Fitting a minibinder to a PepSY-like domain

A phenylalanine projects from a helix of our target, beside a greasy strip of strands. The target is a beta-lactamase-inhibitor-like PepSY-like domain-containing protein from an Ignavibacteriales bacterium. Every structure and binding outcome here is computed, with nothing measured experimentally.

Target sequence: MNKLIIAFILLLGSTFGQEQMLTLAKIDLKLGTDKEAVLDILDKSLYVEEDYNDEHLFSIWDSDKKSYLYGAIKFNDLKKLTSIDKNWGTSVNDSHSQIFEQIIQLLDNYKNSGEIKVETQEIFEPNYKAKKLSFIQGKKTIELSIVGSRIILKELLTDSD

Starting binder, with three helices: MTEKEIKELIEEADELEAEVTFDMVVDLVKAVQAKIDNGEDPDLDFIKRKLRQNFSDDKEIYSWIKDFIDSI

Here is the predicted structure of the unmutated complex.
Amino acid sequence: MNKLIIAFILLLGSTFGQEQMLTLAKIDLKLGTDKEAVLDILDKSLYVEEDYNDEHLFSIWDSDKKSYLYGAIKFNDLKKLTSIDKNWGTSVNDSHSQIFEQIIQLLDNYKNSGEIKVETQEIFEPNYKAKKLSFIQGKKTIELSIVGSRIILKELLTDSD
Amino acid sequence: MTEKEIKELIEEADELEAEVTFDMVVDLVKAVQAKIDNGEDPDLDFIKRKLRQNFSDDKEIYSWIKDFIDSI
């Protein structure tokens, strides 16, 4: 029964284009979109900042006060959008338990799309310690990381070109 | 105990709780994936309903997750 429902959802989901889109701060971003068009729409309501070390990478903040990071985007040499990194939020102080529901919801979103690869990584550097869990399906990655007392959930959409 | 020492203990406790939570998420994800890989229904709706109920504290949530993982 559930396998037939999943197959039916996949057929109705002839929205294969959704693997090329992520919504970030209520703005739909699509891989392959021209850099000028992407920045023009983001600059209307958000604070977009070019990375100091990578001219192709931009962080997307709520405002120039940088109170909340919505995510990041990257362009290729042809000025086409090739990467969207969506910040789903940071689990802090009050309850880490909300992360369980968020991760289950994201797994539910992915379960109908095919095989999921799970990877783990630990980073131990003098000034930086982190653990990461990644679920990878096609161009999409869900990344859960822990840095200090923070658990960070991100959804990445990357065209590997 | 000094104010600095109290802050350091709180930070250490917060880091430990975050690390325990992360490890439990990894265990839950792997258990759910194993069900999917075996062609079984992980019953994600049930898990979501349980997580949305009012637990008395976070220890009850962690205990439920652990017991759930062990049961599947």
């Amino acid at each position: 029964m559930n396998k037939l429902i999943i197959a039916f959802i996949l057929l109705l989901g002839s929205t294969f284009g959704q693997e090329q889109m992520l919504t970030l701060a209520k703005i739909d971003l699509k891989l392959g979109t021209d850099k000028e068009a992407v920045l023009d729409i983001l600059d209307k309501s958000l604070y977009v900042e070019e990375d100091y070390n990578d001219e192709h990478l931009f962080s997307i903040w709520d405002s120039d006060k940088k109170s909340y990071l919505y995510g990041a985007i990257k362009f290729n040499d042809l000025k086409k959008l090739t990467s969207i990194d969506k910040n789903w939020g940071t689990s802090v102080n009050d309850s880490h338990s909300q992360i369980f529901e968020q991760i289950i919801q994201l797994l539910d979103n992915y379960k109908n799309s095919g095989e999921i690869k799970v990877e783990t990584q630990e980073i131990f550097e003098p000034n930086y310690k982190a653990k990461k869990l990644s679920f990878i399906q096609g161009k999409k990655t869900i990344e859960l990381s822990i840095v200090g007392s923070r658990i960070i959930l991100k959804e990445l959409l990357t065209d590997s070109d | 105990m000094t104010e600095k020492e109290i802050k350091e203990l709180i930070e250490e406790a917060d880091e430990l709780e975050a690390e325990v939570t992360f490890d439990m998420v990894v265990d839950l994800v792997k258990a759910v994936q194993a069900k999917i890989d075996n062609g079984e229904d992980p019953d994600l709706d049930f898990i979501k309903r349980k997580l949305r109920q009012n637990f008395s504290d976070d220890k009850e949530i962690y205990s439920w997750i652990k017991d759930f993982i062990d049961s599947i």

That phenylalanine is Phe100. The residues I number above 90 are the target's, and the rest are the binder's. Each mutant is built on, and compared with, the best so far: the working design.

Mutant 1. We begin with A18G, L51K and D58H. Ala18 rests against Ile146, Ser149 and Ile151, Leu51 against Phe100 and Glu101, while Asp58 grazes His96. This mutant is predicted to be a far worse binder. No reliable complex emerges; glycine may loosen helix 1, and lysine may suit Phe100 poorly.

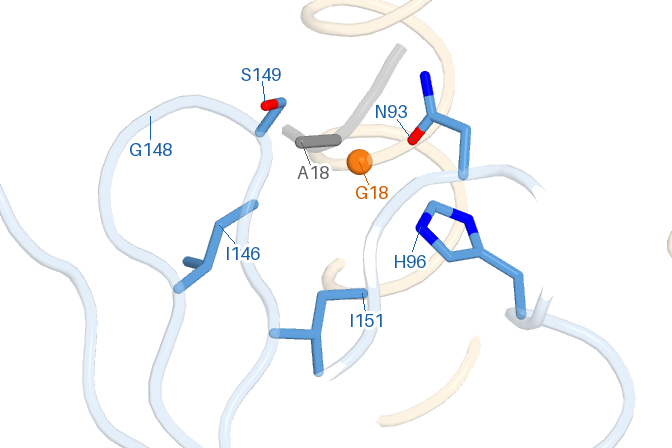
A18G near Ile146 and Ile151, with the old side chain gray, the new orange and target residues blue. Throughout, dashed lines are the polar contacts of just the one model drawn; the text goes by what most predictions agree on, which may be fewer bonds.

Mutant 2. Next come V26A, L28Y and L44F. Val26 touches Leu133, both leucines touch Ile104, and Leu44 also meets Asp108. The predicted call is sharply reduced binding. The model finds no convincing placement, perhaps because two rings crowd Ile104.

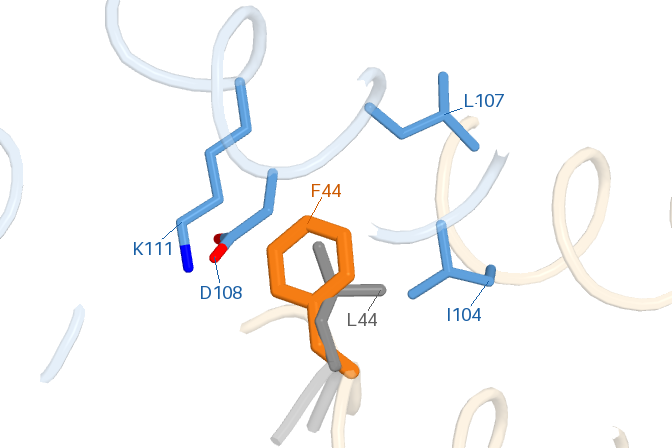
L44F, overlaid on the earlier pose, near Ile104 and Asp108.

Mutant 3. Consider E15T, F22L and V25A. Glu15 meets Gly148 and Ser149, Phe22 spans the strands, and Val25 touches Phe100, Ile103 and Leu144. Make these mutations and predicted binding stays about level. Leu22 retains only Ser145 and Ile146, and Ala25 only Phe100. A new Asp14–Asn93 hydrogen bond may compensate. We keep the starting design.

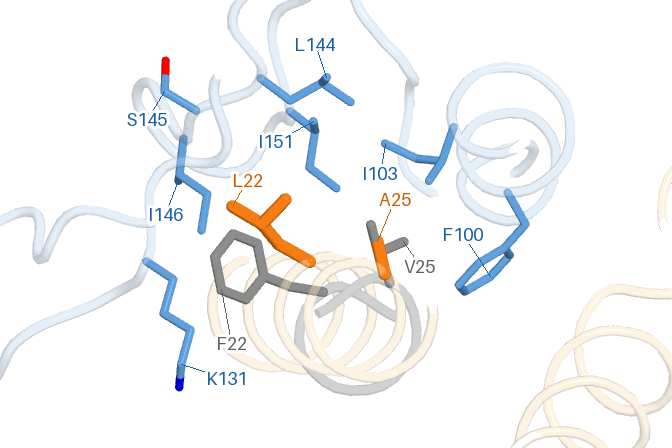
F22L and V25A near Phe100, Leu144 and Ile146.

Mutant 4. Now we combine A18G, D41E and R52E. Ala18 sits by Ile151, loop residue Asp41 has no steady partner, and Arg52 forms a salt bridge with Glu101. The computed verdict is severe impairment, without a trustworthy pose. Glu52 could repel Glu101, though Gly18 is again a suspect.

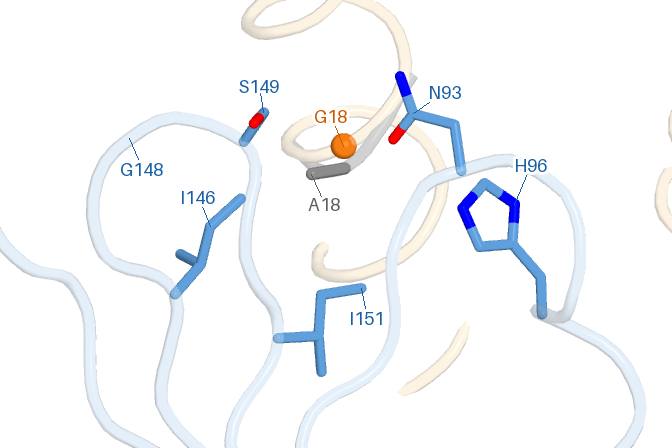
A18G beside Ile146, Ser149 and Ile151.

Mutant 5. Here we have V32L, L51Q and I65V. Val32 touches Leu107, while Leu51 and Ile65 flank Phe100. The bottom line is poorer predicted binding. Leu32 and Val65 keep their partners, but Gln51 disengages, suggesting that a flexible polar side chain covers this patch badly.

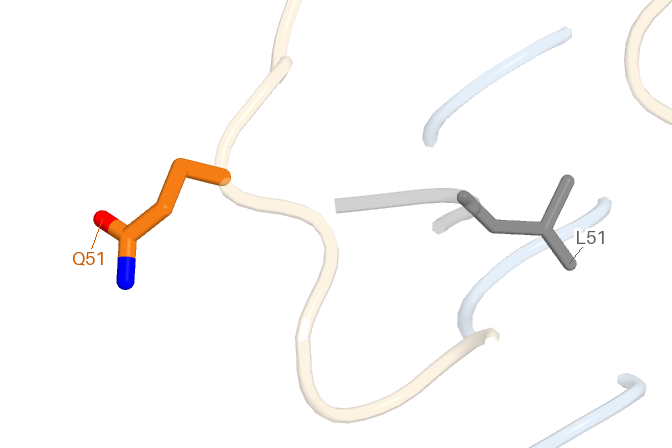
L51Q, with the old binder overlaid on the new pose.

Mutant 6. Take D14K, L28V and R52K. Asp14 brushes Ser149, Leu28 contacts Ile104, and Arg52 pairs with Glu101. We get a worse predicted binder. Val28 no longer reaches the target, and Lys52 trades the salt bridge for Ile104. Keeping the charge apparently does not preserve arginine's geometry.

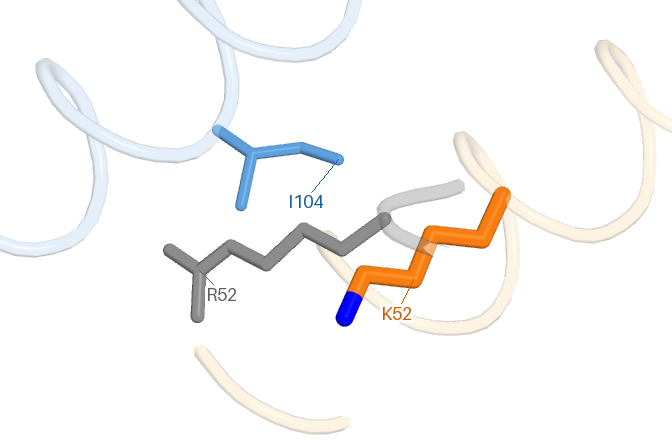
R52K near Ile104, with the old binder overlaid on the new pose.

Mutant 7. We turn to D14Q, A18N and L51T. Asp14 skims Ser149, Ala18 lies against Ile146, Ser149 and Ile151, and Leu51 covers Phe100 and Glu101. The prediction is enhanced binding. Gln14 settles onto Ser149, Thr51 meets Glu101 and Ile104, and Asn18 hydrogen-bonds to His96 and the Ser149 backbone. Satisfying this polar rim plausibly helps, as may a new Asp41–Lys111 salt bridge. All three mutations enter the working design.

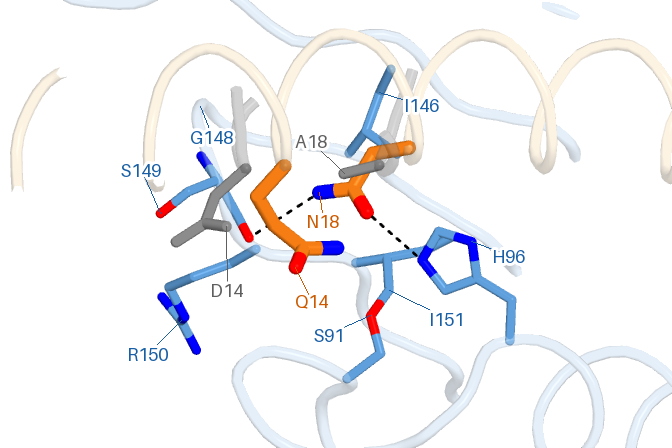
A18N and D14Q near His96, Ser149 and Ile151.

Mutant 8. Now try K30F, T51N and R52K. Lys30 touches Val118, Thr51 touches Glu101 and Ile104, and Arg52 bridges to Glu101. With these, predicted binding goes down. Phe30 adds Thr120, but Asn51 loses Ile104 and Lys52 loses steady contact. The helix 2 losses probably outweigh the gain.

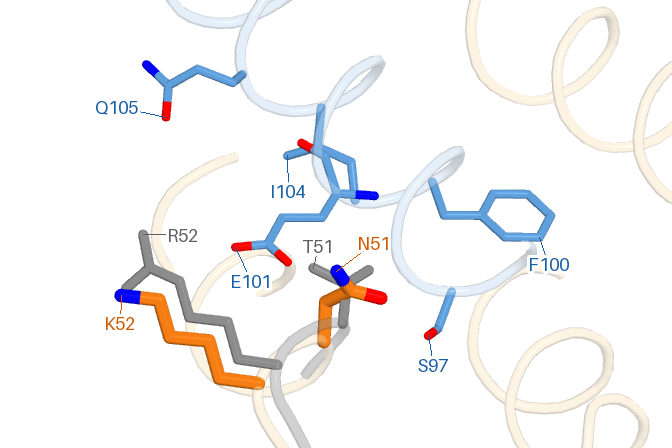
T51N and R52K near Glu101 and Ile104.

Mutant 9. Next are F22Y, V25I and T51N. Phe22 lies across the strands, Val25 meets Phe100, Ile103 and Leu144, and Thr51 meets Glu101 and Ile104. The modelled verdict is a large impairment. Tyr22 hydrogen-bonds to the Lys132 backbone but leaves Leu144, Ile25 keeps the same neighbours, and Asn51 hardly touches Glu101. Extra bulk may displace helix 1, since Val26 also loses Leu133.

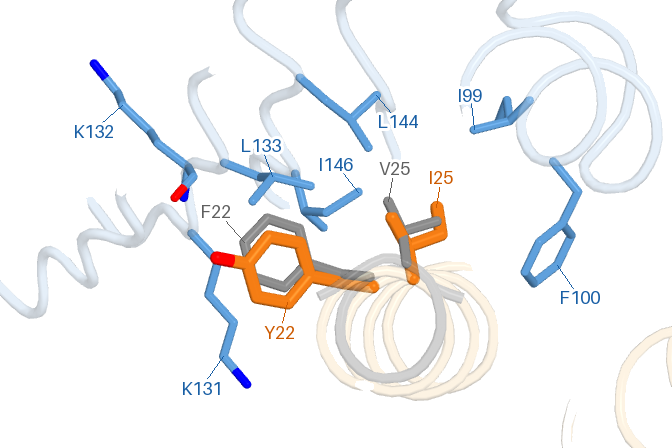
F22Y and V25I near Phe100, Lys132 and Leu144.

Mutant 10. Consider V29L, D37H and D58Q. Val29 nestles among Leu107, Val118, Leu133 and Phe135, Asp37 grazes Glu115 and Ile116, and Asp58 touches His96. The upshot is much poorer predicted binding. No dependable complex forms in the model; leucine may overfill Val29's pocket.

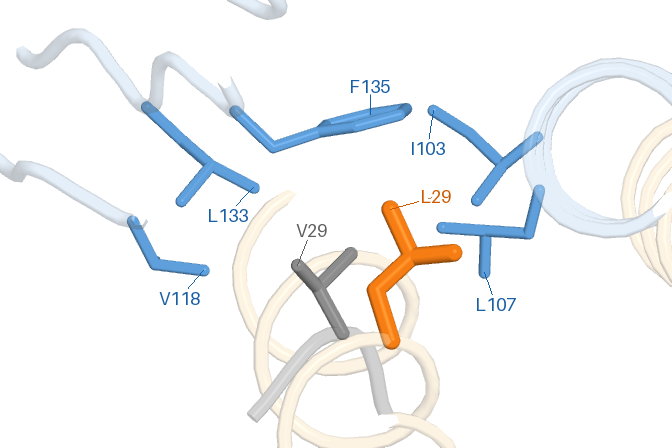
V29L, overlaid on the earlier pose, among Leu107, Leu133 and Phe135.

Mutant 11. Here come Q14E and R52S. Gln14 rests on Ser149, and Arg52 pairs with Glu101. This is a worse binder by prediction. Glu14 only brushes Ser149, and Ser52 has no steady partner, presumably being too short and uncharged to hold Glu101.

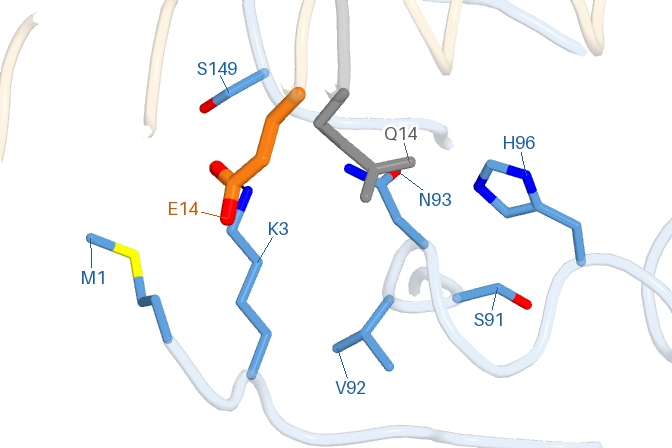
Q14E near Asn93, His96 and Ser149.

Mutant 12. Take N18D, M24L and I47P. Asn18 bonds to His96 and Ser149, Met24 touches Phe100, and Ile47 touches Ile104. The predicted call is little change. Asp18 bonds to Ser91 and His96, while Leu24 and Pro47 keep their partners. Preserved contacts may explain the tie, although proline usually strains a helix. The working design stays.

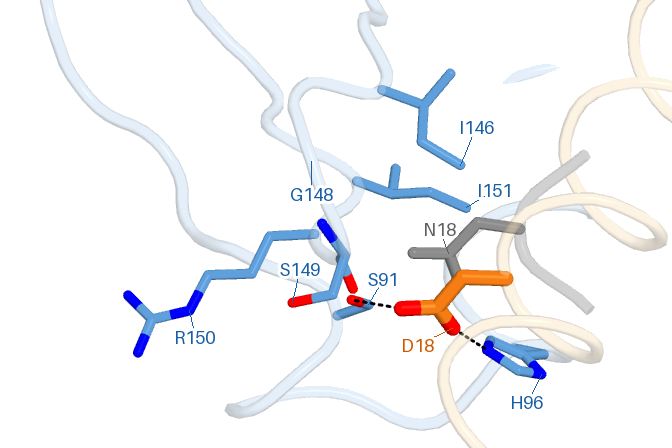
N18D near Ser91, His96 and Ile151.

Mutant 13. Now come E17G, T21F and I36V. Glu17 grazes His96, Thr21 hydrogen-bonds to it and touches Phe100 and Ile151, and Ile36 meets Lys111. Make these and computed binding falls. Phe21 adds Ile99 but gives up the hydrogen bond, and Met24 loses Phe100. The ring may crowd its neighbours, while glycine may weaken the helix.

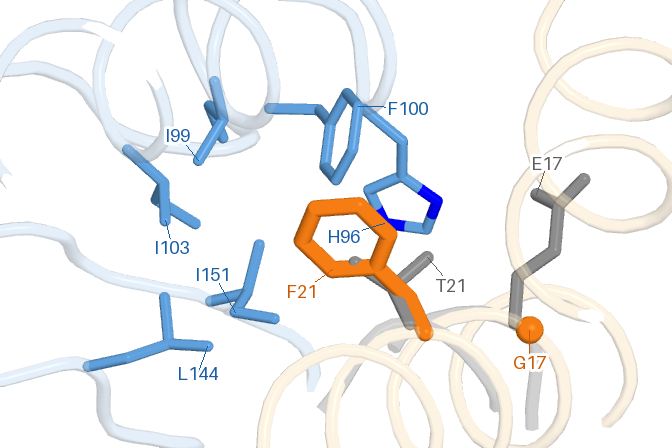
T21F and E17G near His96, Ile99 and Phe100.

Mutant 14. We move to F55R and D58L. Loop residue Phe55 has no steady target contact, and Asp58, on helix 3, touches His96. The predicted verdict is improvement. Arg55 forms a salt bridge with Glu101, which Arg52 relinquishes, and its backbone hydrogen-bonds to Ser97. Leu58 covers both His96 and Phe100. Each plausibly suits its surroundings, and we carry both forward.

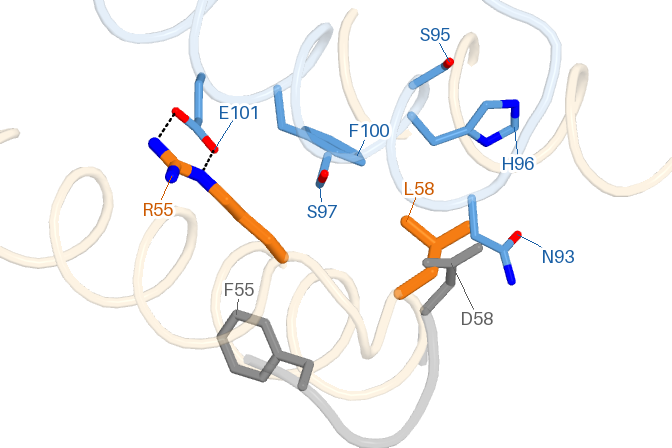
D58L and F55R near His96, Ser97, Phe100 and Glu101.

Mutant 15. Consider V25I, V29I and Y62F. Val25 meets Phe100, Ile103 and Leu144, Val29 meets Leu107 and Phe135, and Tyr62 touches Phe100. The bottom line is far poorer predicted binding. Those contacts survive and Ile29 adds Leu133, so contacts explain little. Crowding is possible, as Asn18 loses Ile151 and Val32 loses Leu107.

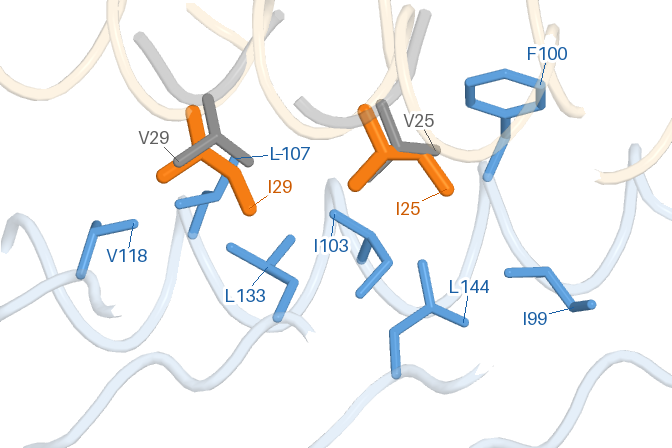
V25I and V29I near Phe100, Leu107 and Leu133.

Mutant 16. Next are Q14M, R55H and L58Y. Gln14 touches Ser149, Arg55 holds Ser97 and Glu101, and Leu58 covers His96 and Phe100. This mutant is predicted to bind far worse, with no credible pose. Shorter, mostly neutral histidine probably cannot replace the salt bridge, and tyrosine may be too large.

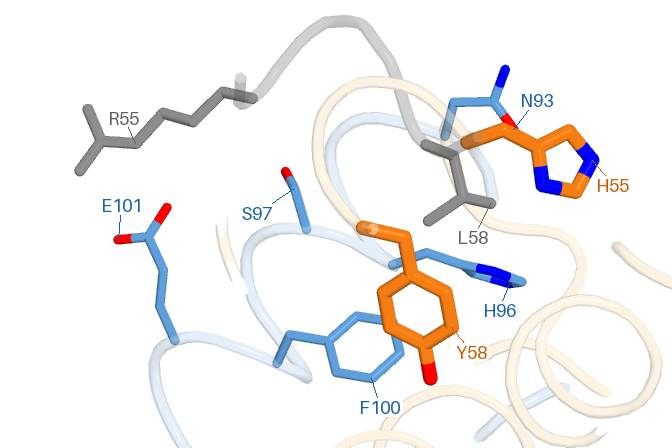
R55H and L58Y, overlaid on the earlier pose, near His96, Phe100 and Glu101.

Mutant 17. Take A13G, Q33V and K48R. Ala13 has no steady target contact, Gln33 touches Val118, and Lys48 lies on Ile104 and pairs with Asp108. The computed call is enhanced binding. Gly13 stays clear, Arg48 keeps both partners, and Val33 meets Tyr110, to which Asp37 now hydrogen-bonds. Engaging that tyrosine may explain the gain, though no mutation is isolated. We keep all three.

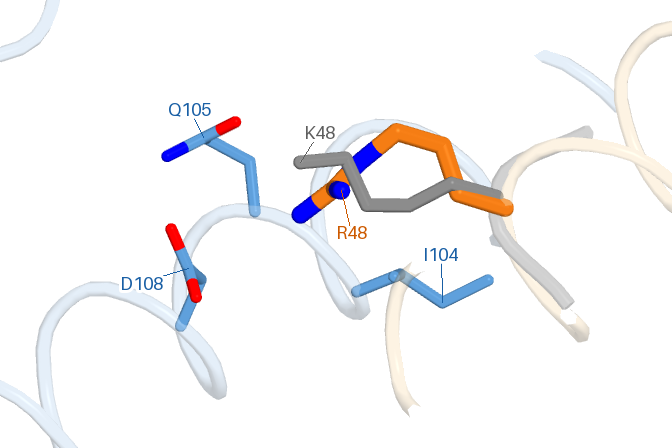
K48R near Ile104, Gln105 and Asp108.

Mutant 17 is the best overall, predicted to bind far better than the start. It carries A13G, D14Q, A18N, Q33V, K48R, L51T, F55R and D58L.

Final sequence: MTEKEIKELIEEGQELENEVTFDMVVDLVKAVVAKIDNGEDPDLDFIRRKTRQNRSDLKEIYSWIKDFIDSI

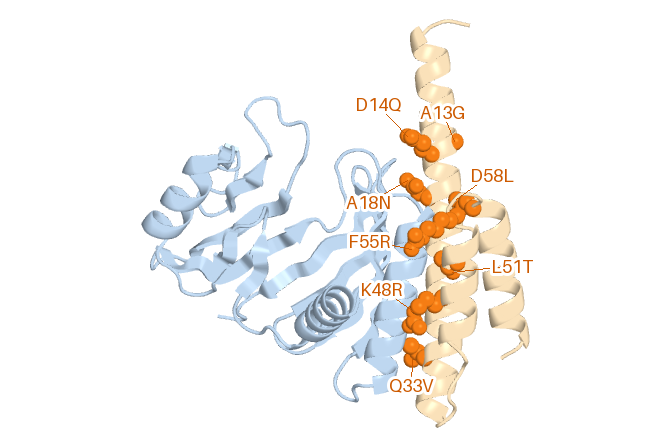
The final complex, target pale blue and binder pale orange, with side chains that differ from the start as orange spheres.

So what does this target want? The predictions favor a close-fitting hydrophobic centre: binder residues Met24, Leu58, Ile61, Tyr62 and Ile65 around Phe100, Phe22 across the strands, valines at 25 and 29, and Val33 against Tyr110. At the polar rim, they favor small hydrogen-bonding side chains at 18 and 21, facing His96. Along helix 2 and the following loop, they favor compact threonine at 51 and arginines at 48, 52 and 55 opposite Asp108 and Glu101.

They argue against extra bulk at 25 or 29, glycine at 18, lysine or amides at 51, and replacing Arg52. Because the mutations came in groups, each of these preferences remains an inference.